# Shaping a nanobody against a P-II nitrogen regulator

The target is a P-II family nitrogen regulator, a signalling protein that helps cells manage nitrogen metabolism. The binder is a nanobody, and both chains are numbered sequentially.

Target sequence: MVKIEAIIRPERVNQVVQALEDIGCKGFHFVNVTGQGQQQGVEVFTGRGATTTSRSSLPKTLLVTVVKDDQKDSVVEAIIESARSGNIGDGKIFVSSVGEVIRVRTGDRNEDAL

Starting nanobody: EVQLLESGGGEVQPGGSLRLSCAASGFTVSDYIMSWYRQAPGKQREWVSVIYRRGATAYAESVKGRFTISRDNAKNTLYLQMSSLRAEDTAVYYCAKADGGSFFRQIDYWGQGTLVTVKP

Here is the predicted structure of the unmutated complex.
Amino acid sequence: MVKIEAIIRPERVNQVVQALEDIGCKGFHFVNVTGQGQQQGVEVFTGRGATTTSRSSLPKTLLVTVVKDDQKDSVVEAIIESARSGNIGDGKIFVSSVGEVIRVRTGDRNEDAL
Amino acid sequence: EVQLLESGGGEVQPGGSLRLSCAASGFTVSDYIMSWYRQAPGKQREWVSVIYRRGATAYAESVKGRFTISRDNAKNTLYLQMSSLRAEDTAVYYCAKADGGSFFRQIDYWGQGTLVTVKP
């Protein structure tokens, strides 16, 4: 079992959700985060009329899903195809192993909980 | 001109196997998301399987574990290996090329279809 964490552009979330549902990935959650990376930031107005330099932190969405090992590659590709714009700041996907999954309602474990 | 030509359909007994082929011309199959769909008599066309540009695959729940999508880039051909066939798999099977957009279900071109019949 693997956990897939995708940092993606907030405006792409609906497309990513649709792409995941289309391939049968139904269990995921997401939160708003602030990303710090290598991309140029946006101009920030300080309220004092001063010109500011580009900021390197921007709003992003963290999408998280846990899937079976044999679903990993298709889920990753679905996220890539639906989230990317081709520009700097499209985000990153992190894949890590999950030792155990437990459904709160039933106590089902591992693949039975997915 | 883009063309998709399916072949390999036919009649088969329950539990049998078939391999469908889709010869493509006018584009390179590995540059696009490719998929198989099917349409049973009296039903709407439904998604069966997809192969992404980097080779990852996904399957409809009804065929998972029985069907395998693959491609041969040297022959510019998409395949569907079907095994453990059931009566409900009887349909016309269509090869499909996505339009290069964000969703594999936005189809640019369809093949003419090949009929698979699983005898009762």

The site is a helical surface formed by two target stretches, Gln15 to Ile23 and Asp73 to Ser82, with Arg84 in an adjoining loop. All structures and outcomes are computed, not measured, and shifts in binding reflect how a structure prediction model rates each interface. Each trial changes the current lead, the best nanobody so far, and is compared with it.

## Trial 1

Problem: What do Gly101Trp and Arg105Lys do in the CDR3 loop?

Solution: They are expected to enhance affinity greatly, and both are kept. Gly101 only grazes target Glu81, whereas tryptophan lies against target Gln15, Gln18, Ala19, Glu81 and Ser82. Lys105 gives up arginine's salt bridge and hydrogen bond to target Asp22, while binder Phe103 shifts onto target Asp22 and Ile23. The broad new ring plausibly outweighs the lost bonds.

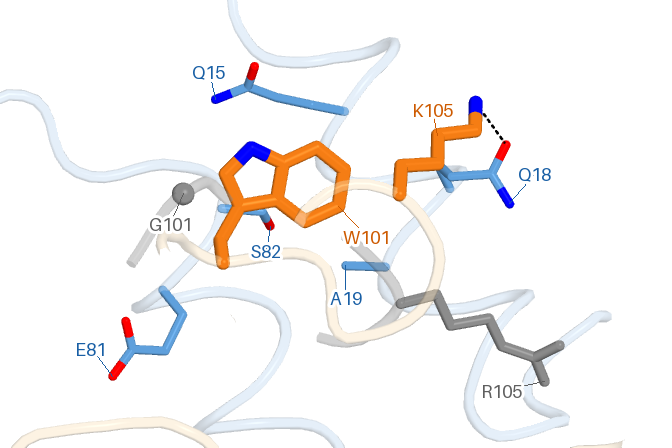
Gly101Trp and Arg105Lys, with old side chains gray, new ones orange, and target Gln15, Gln18, Ala19, Glu81 and Ser82 blue. Only one of the repeated predictions is pictured each time, with dashes for its possible hydrogen bonds; the text counts only contacts that most of the models share.

## Trial 2

Problem: How do Ile33Val in CDR1 and Arg53Asn in CDR2 fare?

Solution: The variant is predicted to bind far worse. In the current lead, Ile33 rests against target Glu81 and Arg53 forms a salt bridge with it. The variant cannot be placed reliably, but a shorter side chain and a lost charge could undermine both contacts.

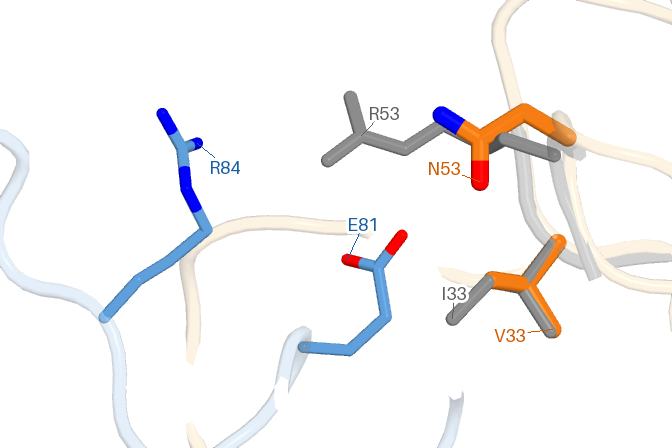
Ile33Val and Arg53Asn, overlaid near target Glu81 and Arg84.

## Trial 3

Problem: What follows from Thr57Asp in CDR2 and Ser102Tyr in CDR3?

Solution: The predicted effect is strongly negative. Thr57 and Ser102 only brush target Ser74 and Asp22, respectively, and the new binding geometry is uncertain. Aspartate may be repelled by this acidic surface, or tyrosine may not fit.

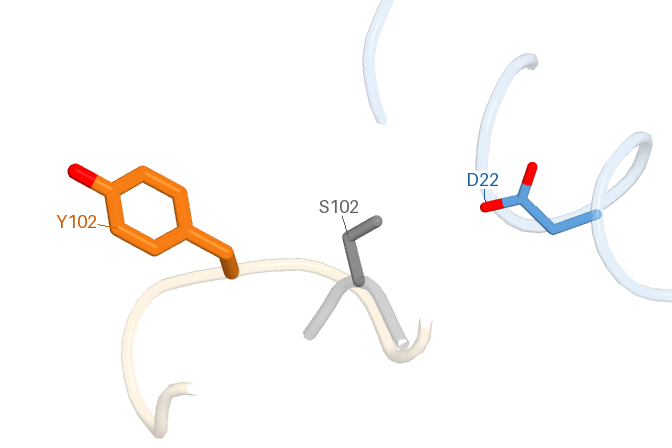
Ser102Tyr, superimposed beside target Asp22.

## Trial 4

Problem: What happens with Tyr52Met in CDR2 and Phe104Tyr in CDR3?

Solution: Expected affinity falls sharply. Tyr52 spans target Glu77, Ala78 and Glu81, while Phe104 meets target Asp22. Flexible methionine may be a poor substitute for a flat ring, though no dependable structure supports that reading.

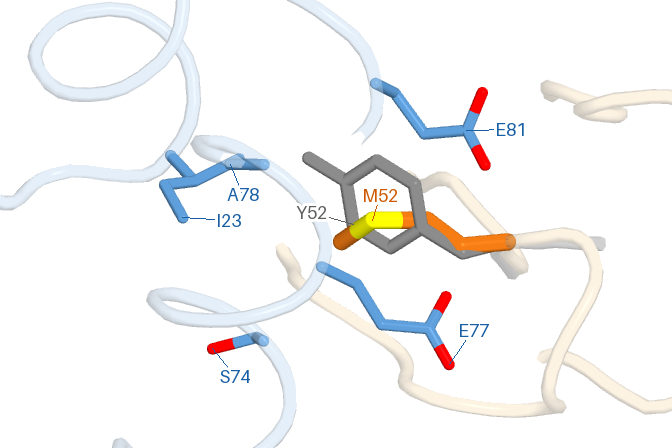
Tyr52Met with target Ile23, Glu77, Ala78 and Glu81.

## Trial 5

Problem: How does CDR3 respond to Trp101Tyr and Phe104Leu?

Solution: This variant is predicted to bind better and becomes the current lead. Tyr101 keeps tryptophan's partners except target Ala19, and Leu104 still meets target Asp22. Elsewhere, binder Tyr52 reaches target Ile23, binder Arg53 settles against target Glu81, and binder Arg54 gains a backbone hydrogen bond to target Glu77. The smaller side chains may let CDR2 sit more snugly.

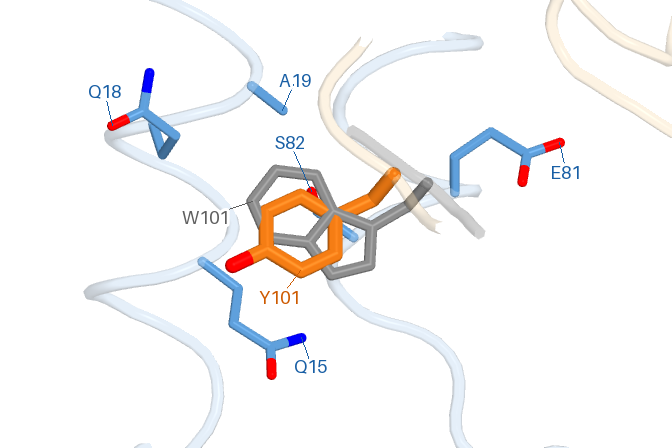
Trp101Tyr among target Gln15, Gln18, Ala19, Glu81 and Ser82.

## Trial 6

Problem: What comes of Ala56Tyr in CDR2 with Ser102Gln in CDR3?

Solution: The pair is predicted to be very harmful. Ala56 nestles against target Asp73 and Glu77, its backbone bonding to the latter, and Ser102 now hydrogen-bonds to target Asp22. Larger residues may crowd these spots, although the variant's placement is unresolved.

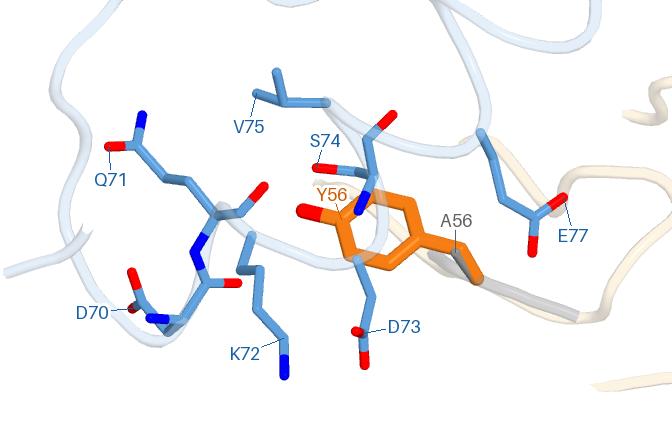
Ala56Tyr, overlaid near target Asp73, Ser74 and Glu77.

## Trial 7

Problem: How do Tyr52Lys and Ser102His affect binding?

Solution: They are expected to reduce affinity greatly. The binder loses a ring that covers target Ile23, Glu77 and Ala78, plus the serine bonded to target Asp22. No trustworthy pose emerges, so a positive charge near acidic residues apparently cannot compensate.

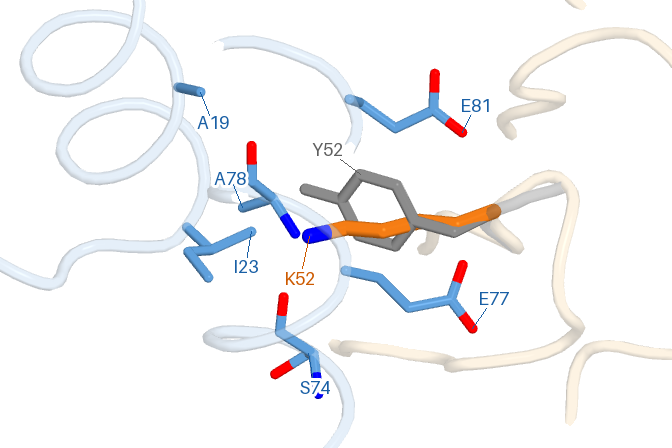
Lys52 of Tyr52Lys, overlaid among target Ile23, Glu77 and Ala78.

## Trial 8

Problem: What if CDR2 takes Arg53Asn and Arg54Ile?

Solution: Predicted binding is much worse. Arg53 pairs with target Glu81, while Arg54 leans on target Glu77 and bonds to it through the backbone. The new contacts are unclear, but Arg53Asn also features in trial 2, making the lost salt bridge a suspect.

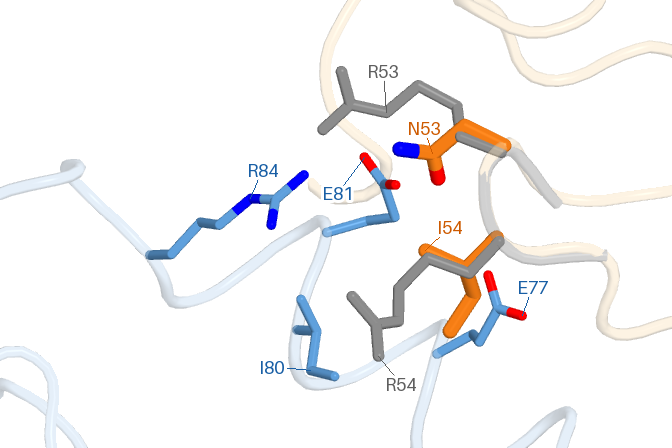
Arg53Asn and Arg54Ile, superimposed near target Glu77, Glu81 and Arg84.

## Trial 9

Problem: What is the effect of Tyr52Phe with Phe103Met?

Solution: The predicted effect is negative. Phe52 keeps tyrosine's partners and adds target Ser74. Met103 still touches target Asp22 and Ile23 but lacks Phe103's backbone hydrogen bond to Asp22. A rigid ring may hold CDR3 in place better, though this trial cannot separate the changes.

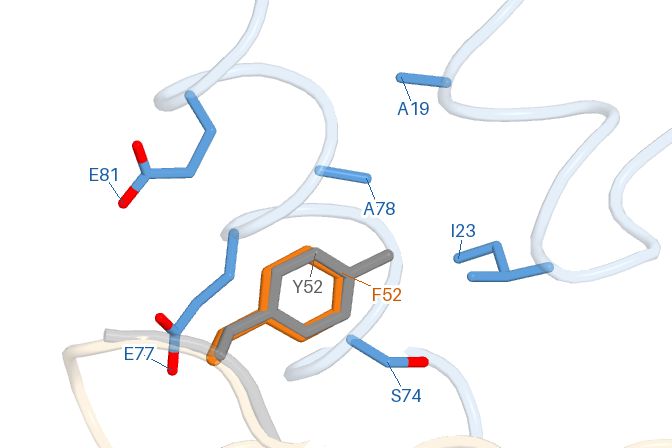
Tyr52Phe beside target Ile23, Ser74, Glu77 and Ala78.

## Trial 10

Problem: How do Arg54Leu, Ala58Ser and Leu104Arg work together?

Solution: They are predicted to be helpful, and all three enter the current lead. Leu54 preserves the packing and backbone bond to target Glu77, so those contacts seem not to need arginine. Ser58 sits against target Ile23, which alanine only skims. Arg104 adds a hydrogen bond to the backbone of target Asp22, and its charge may suit that acidic neighbour.

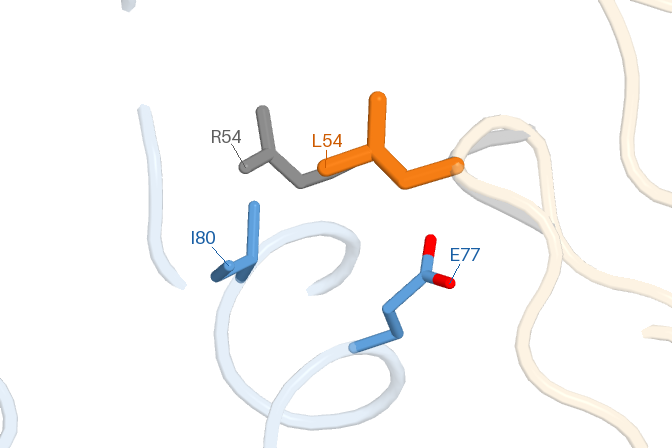
Arg54Leu next to target Glu77 and Ile80.

## Trial 11

Problem: What do Arg53Glu and Leu54Asn do in CDR2?

Solution: Expected affinity drops steeply, and the complex cannot be modelled with confidence. Glu53 replaces the salt bridge to target Glu81 with a like charge, which probably repels it. Asn54 may also disturb the fit leucine has against target Glu77.

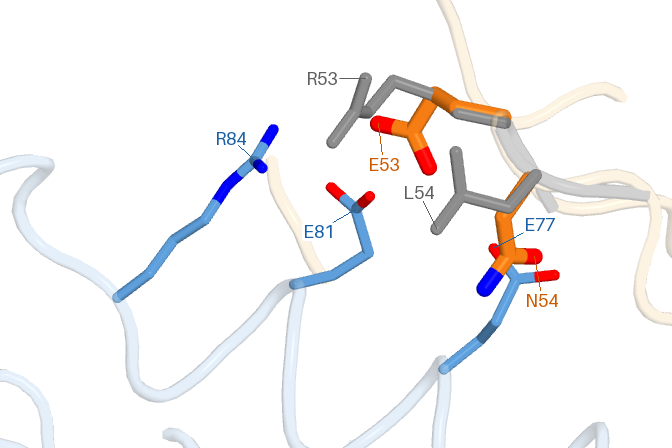
Arg53Glu and Leu54Asn, overlaid near target Glu77, Glu81 and Arg84.

## Trial 12

Problem: How does Tyr52Phe fare alongside Arg104Lys?

Solution: The pair is predicted to be harmless but no real gain, so the current lead stays. Phe52 trades target Glu81 for Ser74, and Lys104 reproduces arginine's contacts with target Asp22. The tyrosine hydroxyl looks dispensable, which points toward Phe103Met as the problem in trial 9.

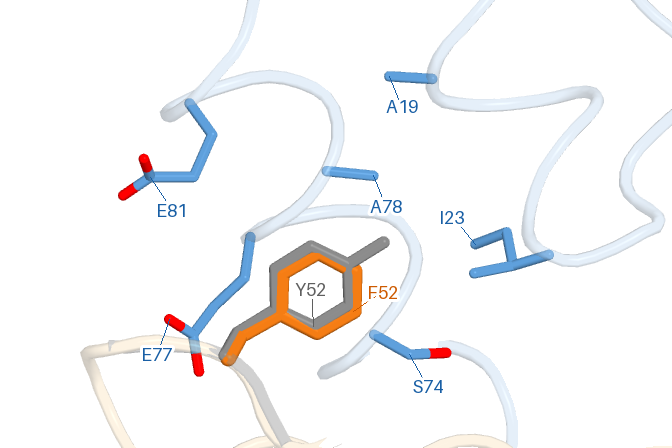
Tyr52Phe with target Ile23, Ser74, Glu77, Ala78 and Glu81.

## Trial 13

Problem: What results from Tyr52Phe, Ser58Ala and Tyr101Asp?

Solution: The design is predicted to bind far worse. Asp101 gains a salt bridge to target Arg12 but loses target Gln15, Gln18 and Glu81. Phe52 loses target Ile23 and Glu81, while Ala58 stays against target Ile23. Two backbone hydrogen bonds also vanish. Since Tyr52Phe is tolerated in trial 12, the missing ring at 101 is the likeliest cause.

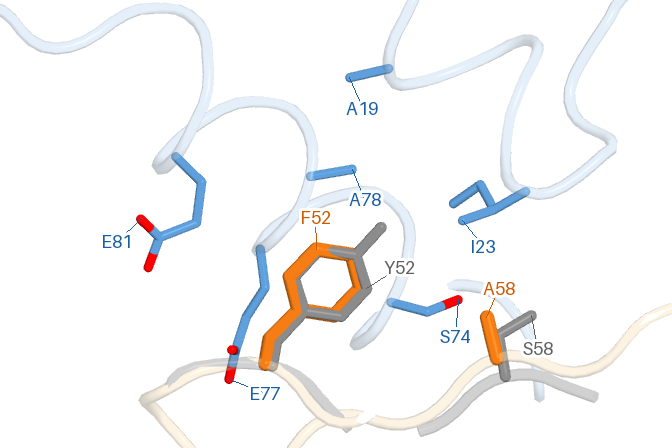
Tyr52Phe and Ser58Ala near target Ile23, Glu77 and Ala78.

## Trial 14

Problem: How does CDR3 take Ser102Asn, Phe103Asn and Arg104Gln?

Solution: The predicted effect is severely negative. All three original residues hydrogen-bond to target Asp22, and Phe103 also covers target Ile23. The amides yield no reliable pose, perhaps because they lack the ring's hydrophobic surface and arginine's charge.

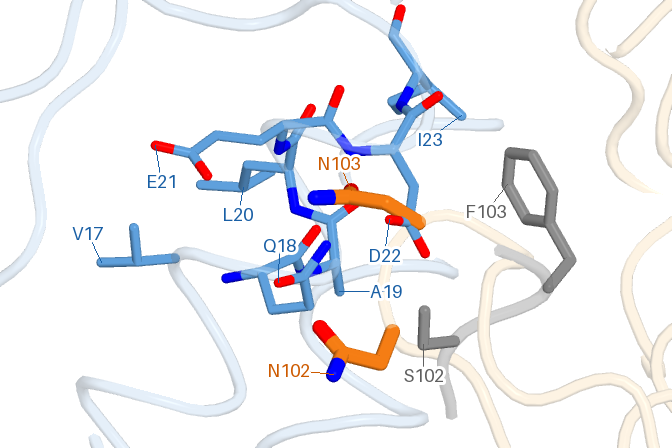
Ser102Asn and Phe103Asn, superimposed near target Gln18, Asp22 and Ile23.

## Trial 15

Problem: What about Gly55Asn in CDR2 and Tyr101Asn in CDR3?

Solution: Together they are expected to reduce affinity sharply. Asn55 loses glycine's backbone hydrogen bond to target Glu77, although binder Arg53 gains one. Asn101 keeps target Glu81 and Ser82 but loses Gln15 and Gln18, suggesting it is too short to bridge the two helices.

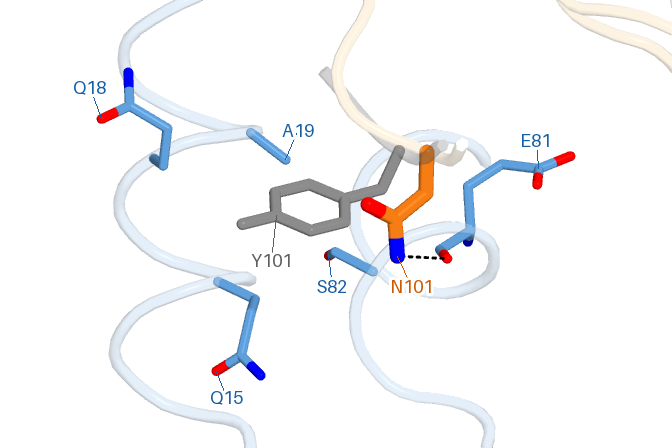
Tyr101Asn among target Gln15, Gln18, Glu81 and Ser82.

## Trial 16

Problem: What do Ser58Tyr and Lys105His bring?

Solution: Predicted binding is about the same, and neither change is kept. Tyr58 remains against target Ile23 and adds a hydrogen bond to its backbone. His105 touches target Gln18 without lysine's hydrogen bond, though binder Tyr101 now makes one. Losses elsewhere, including binder Phe103's backbone bond to target Asp22, may cancel the gains.

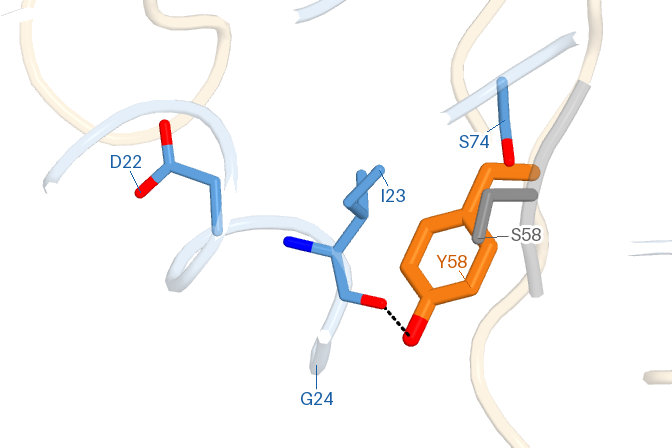
Ser58Tyr beside target Asp22, Ile23, Gly24 and Ser74.

## Trial 17

Problem: How do Ser102Ala and Arg104Asn play out?

Solution: They are predicted to be highly harmful. Both positions lose their hydrogen bonds to target Asp22, although Asn104 still touches it, and binder Tyr101 slips off target Gln18. Earlier leads manage without that bond at 104, so the missing serine hydroxyl may matter more.

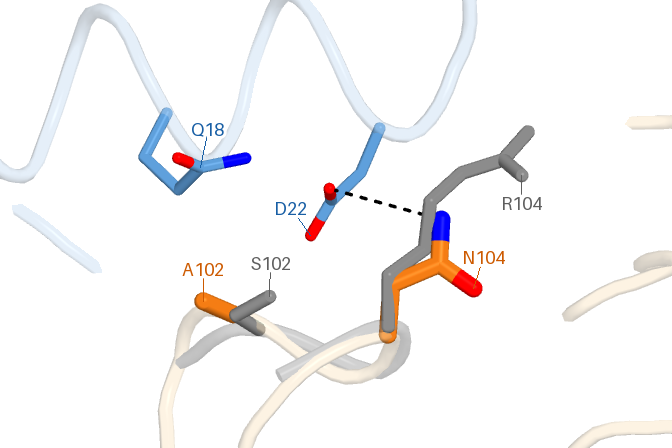
Ser102Ala and Arg104Asn with target Gln18 and Asp22.

## What this target wants

The best design comes from trial 10 and is predicted to bind far better than the start. It carries Arg54Leu, Ala58Ser, Gly101Tyr, Phe104Arg and Arg105Lys.

Final nanobody: EVQLLESGGGEVQPGGSLRLSCAASGFTVSDYIMSWYRQAPGKQREWVSVIYRLGATSYAESVKGRFTISRDNAKNTLYLQMSSLRAEDTAVYYCAKADGYSFRKQIDYWGQGTLVTVKP

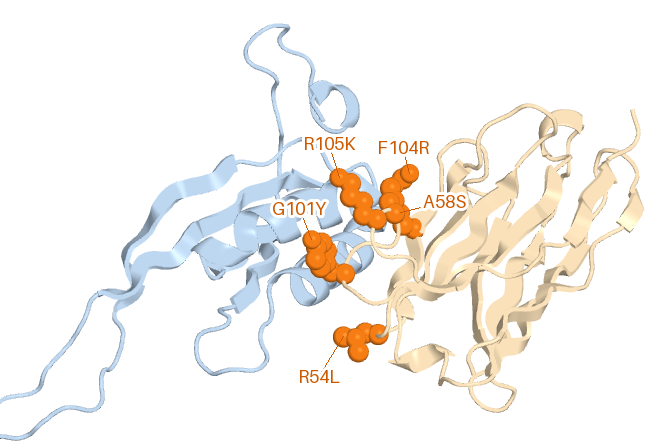
The final complex, with the target pale blue, the binder pale orange and side chains that differ from the start as orange spheres.

Because every trial combines changes, preferences at single positions are inferences. In CDR3, the predictions favor an aromatic ring at 101 to bridge both helices, a small hydrogen-bonding serine at 102 for target Asp22, and phenylalanine at 103 over target Ile23. A long, positive arginine or lysine at 104 reaches the backbone of target Asp22.

In CDR2, they favor tyrosine or phenylalanine at 52, arginine at 53 facing target Glu81 alongside CDR1's Ile33, and small residues at 55 and 56 whose backbones bond to target Glu77. Binder positions 54, 58 and 105 appear more forgiving. The predictions argue against removing the rings at 52, 101 or 103, neutralizing or reversing the charge at 53, and adding bulk at 55, 56 or 102.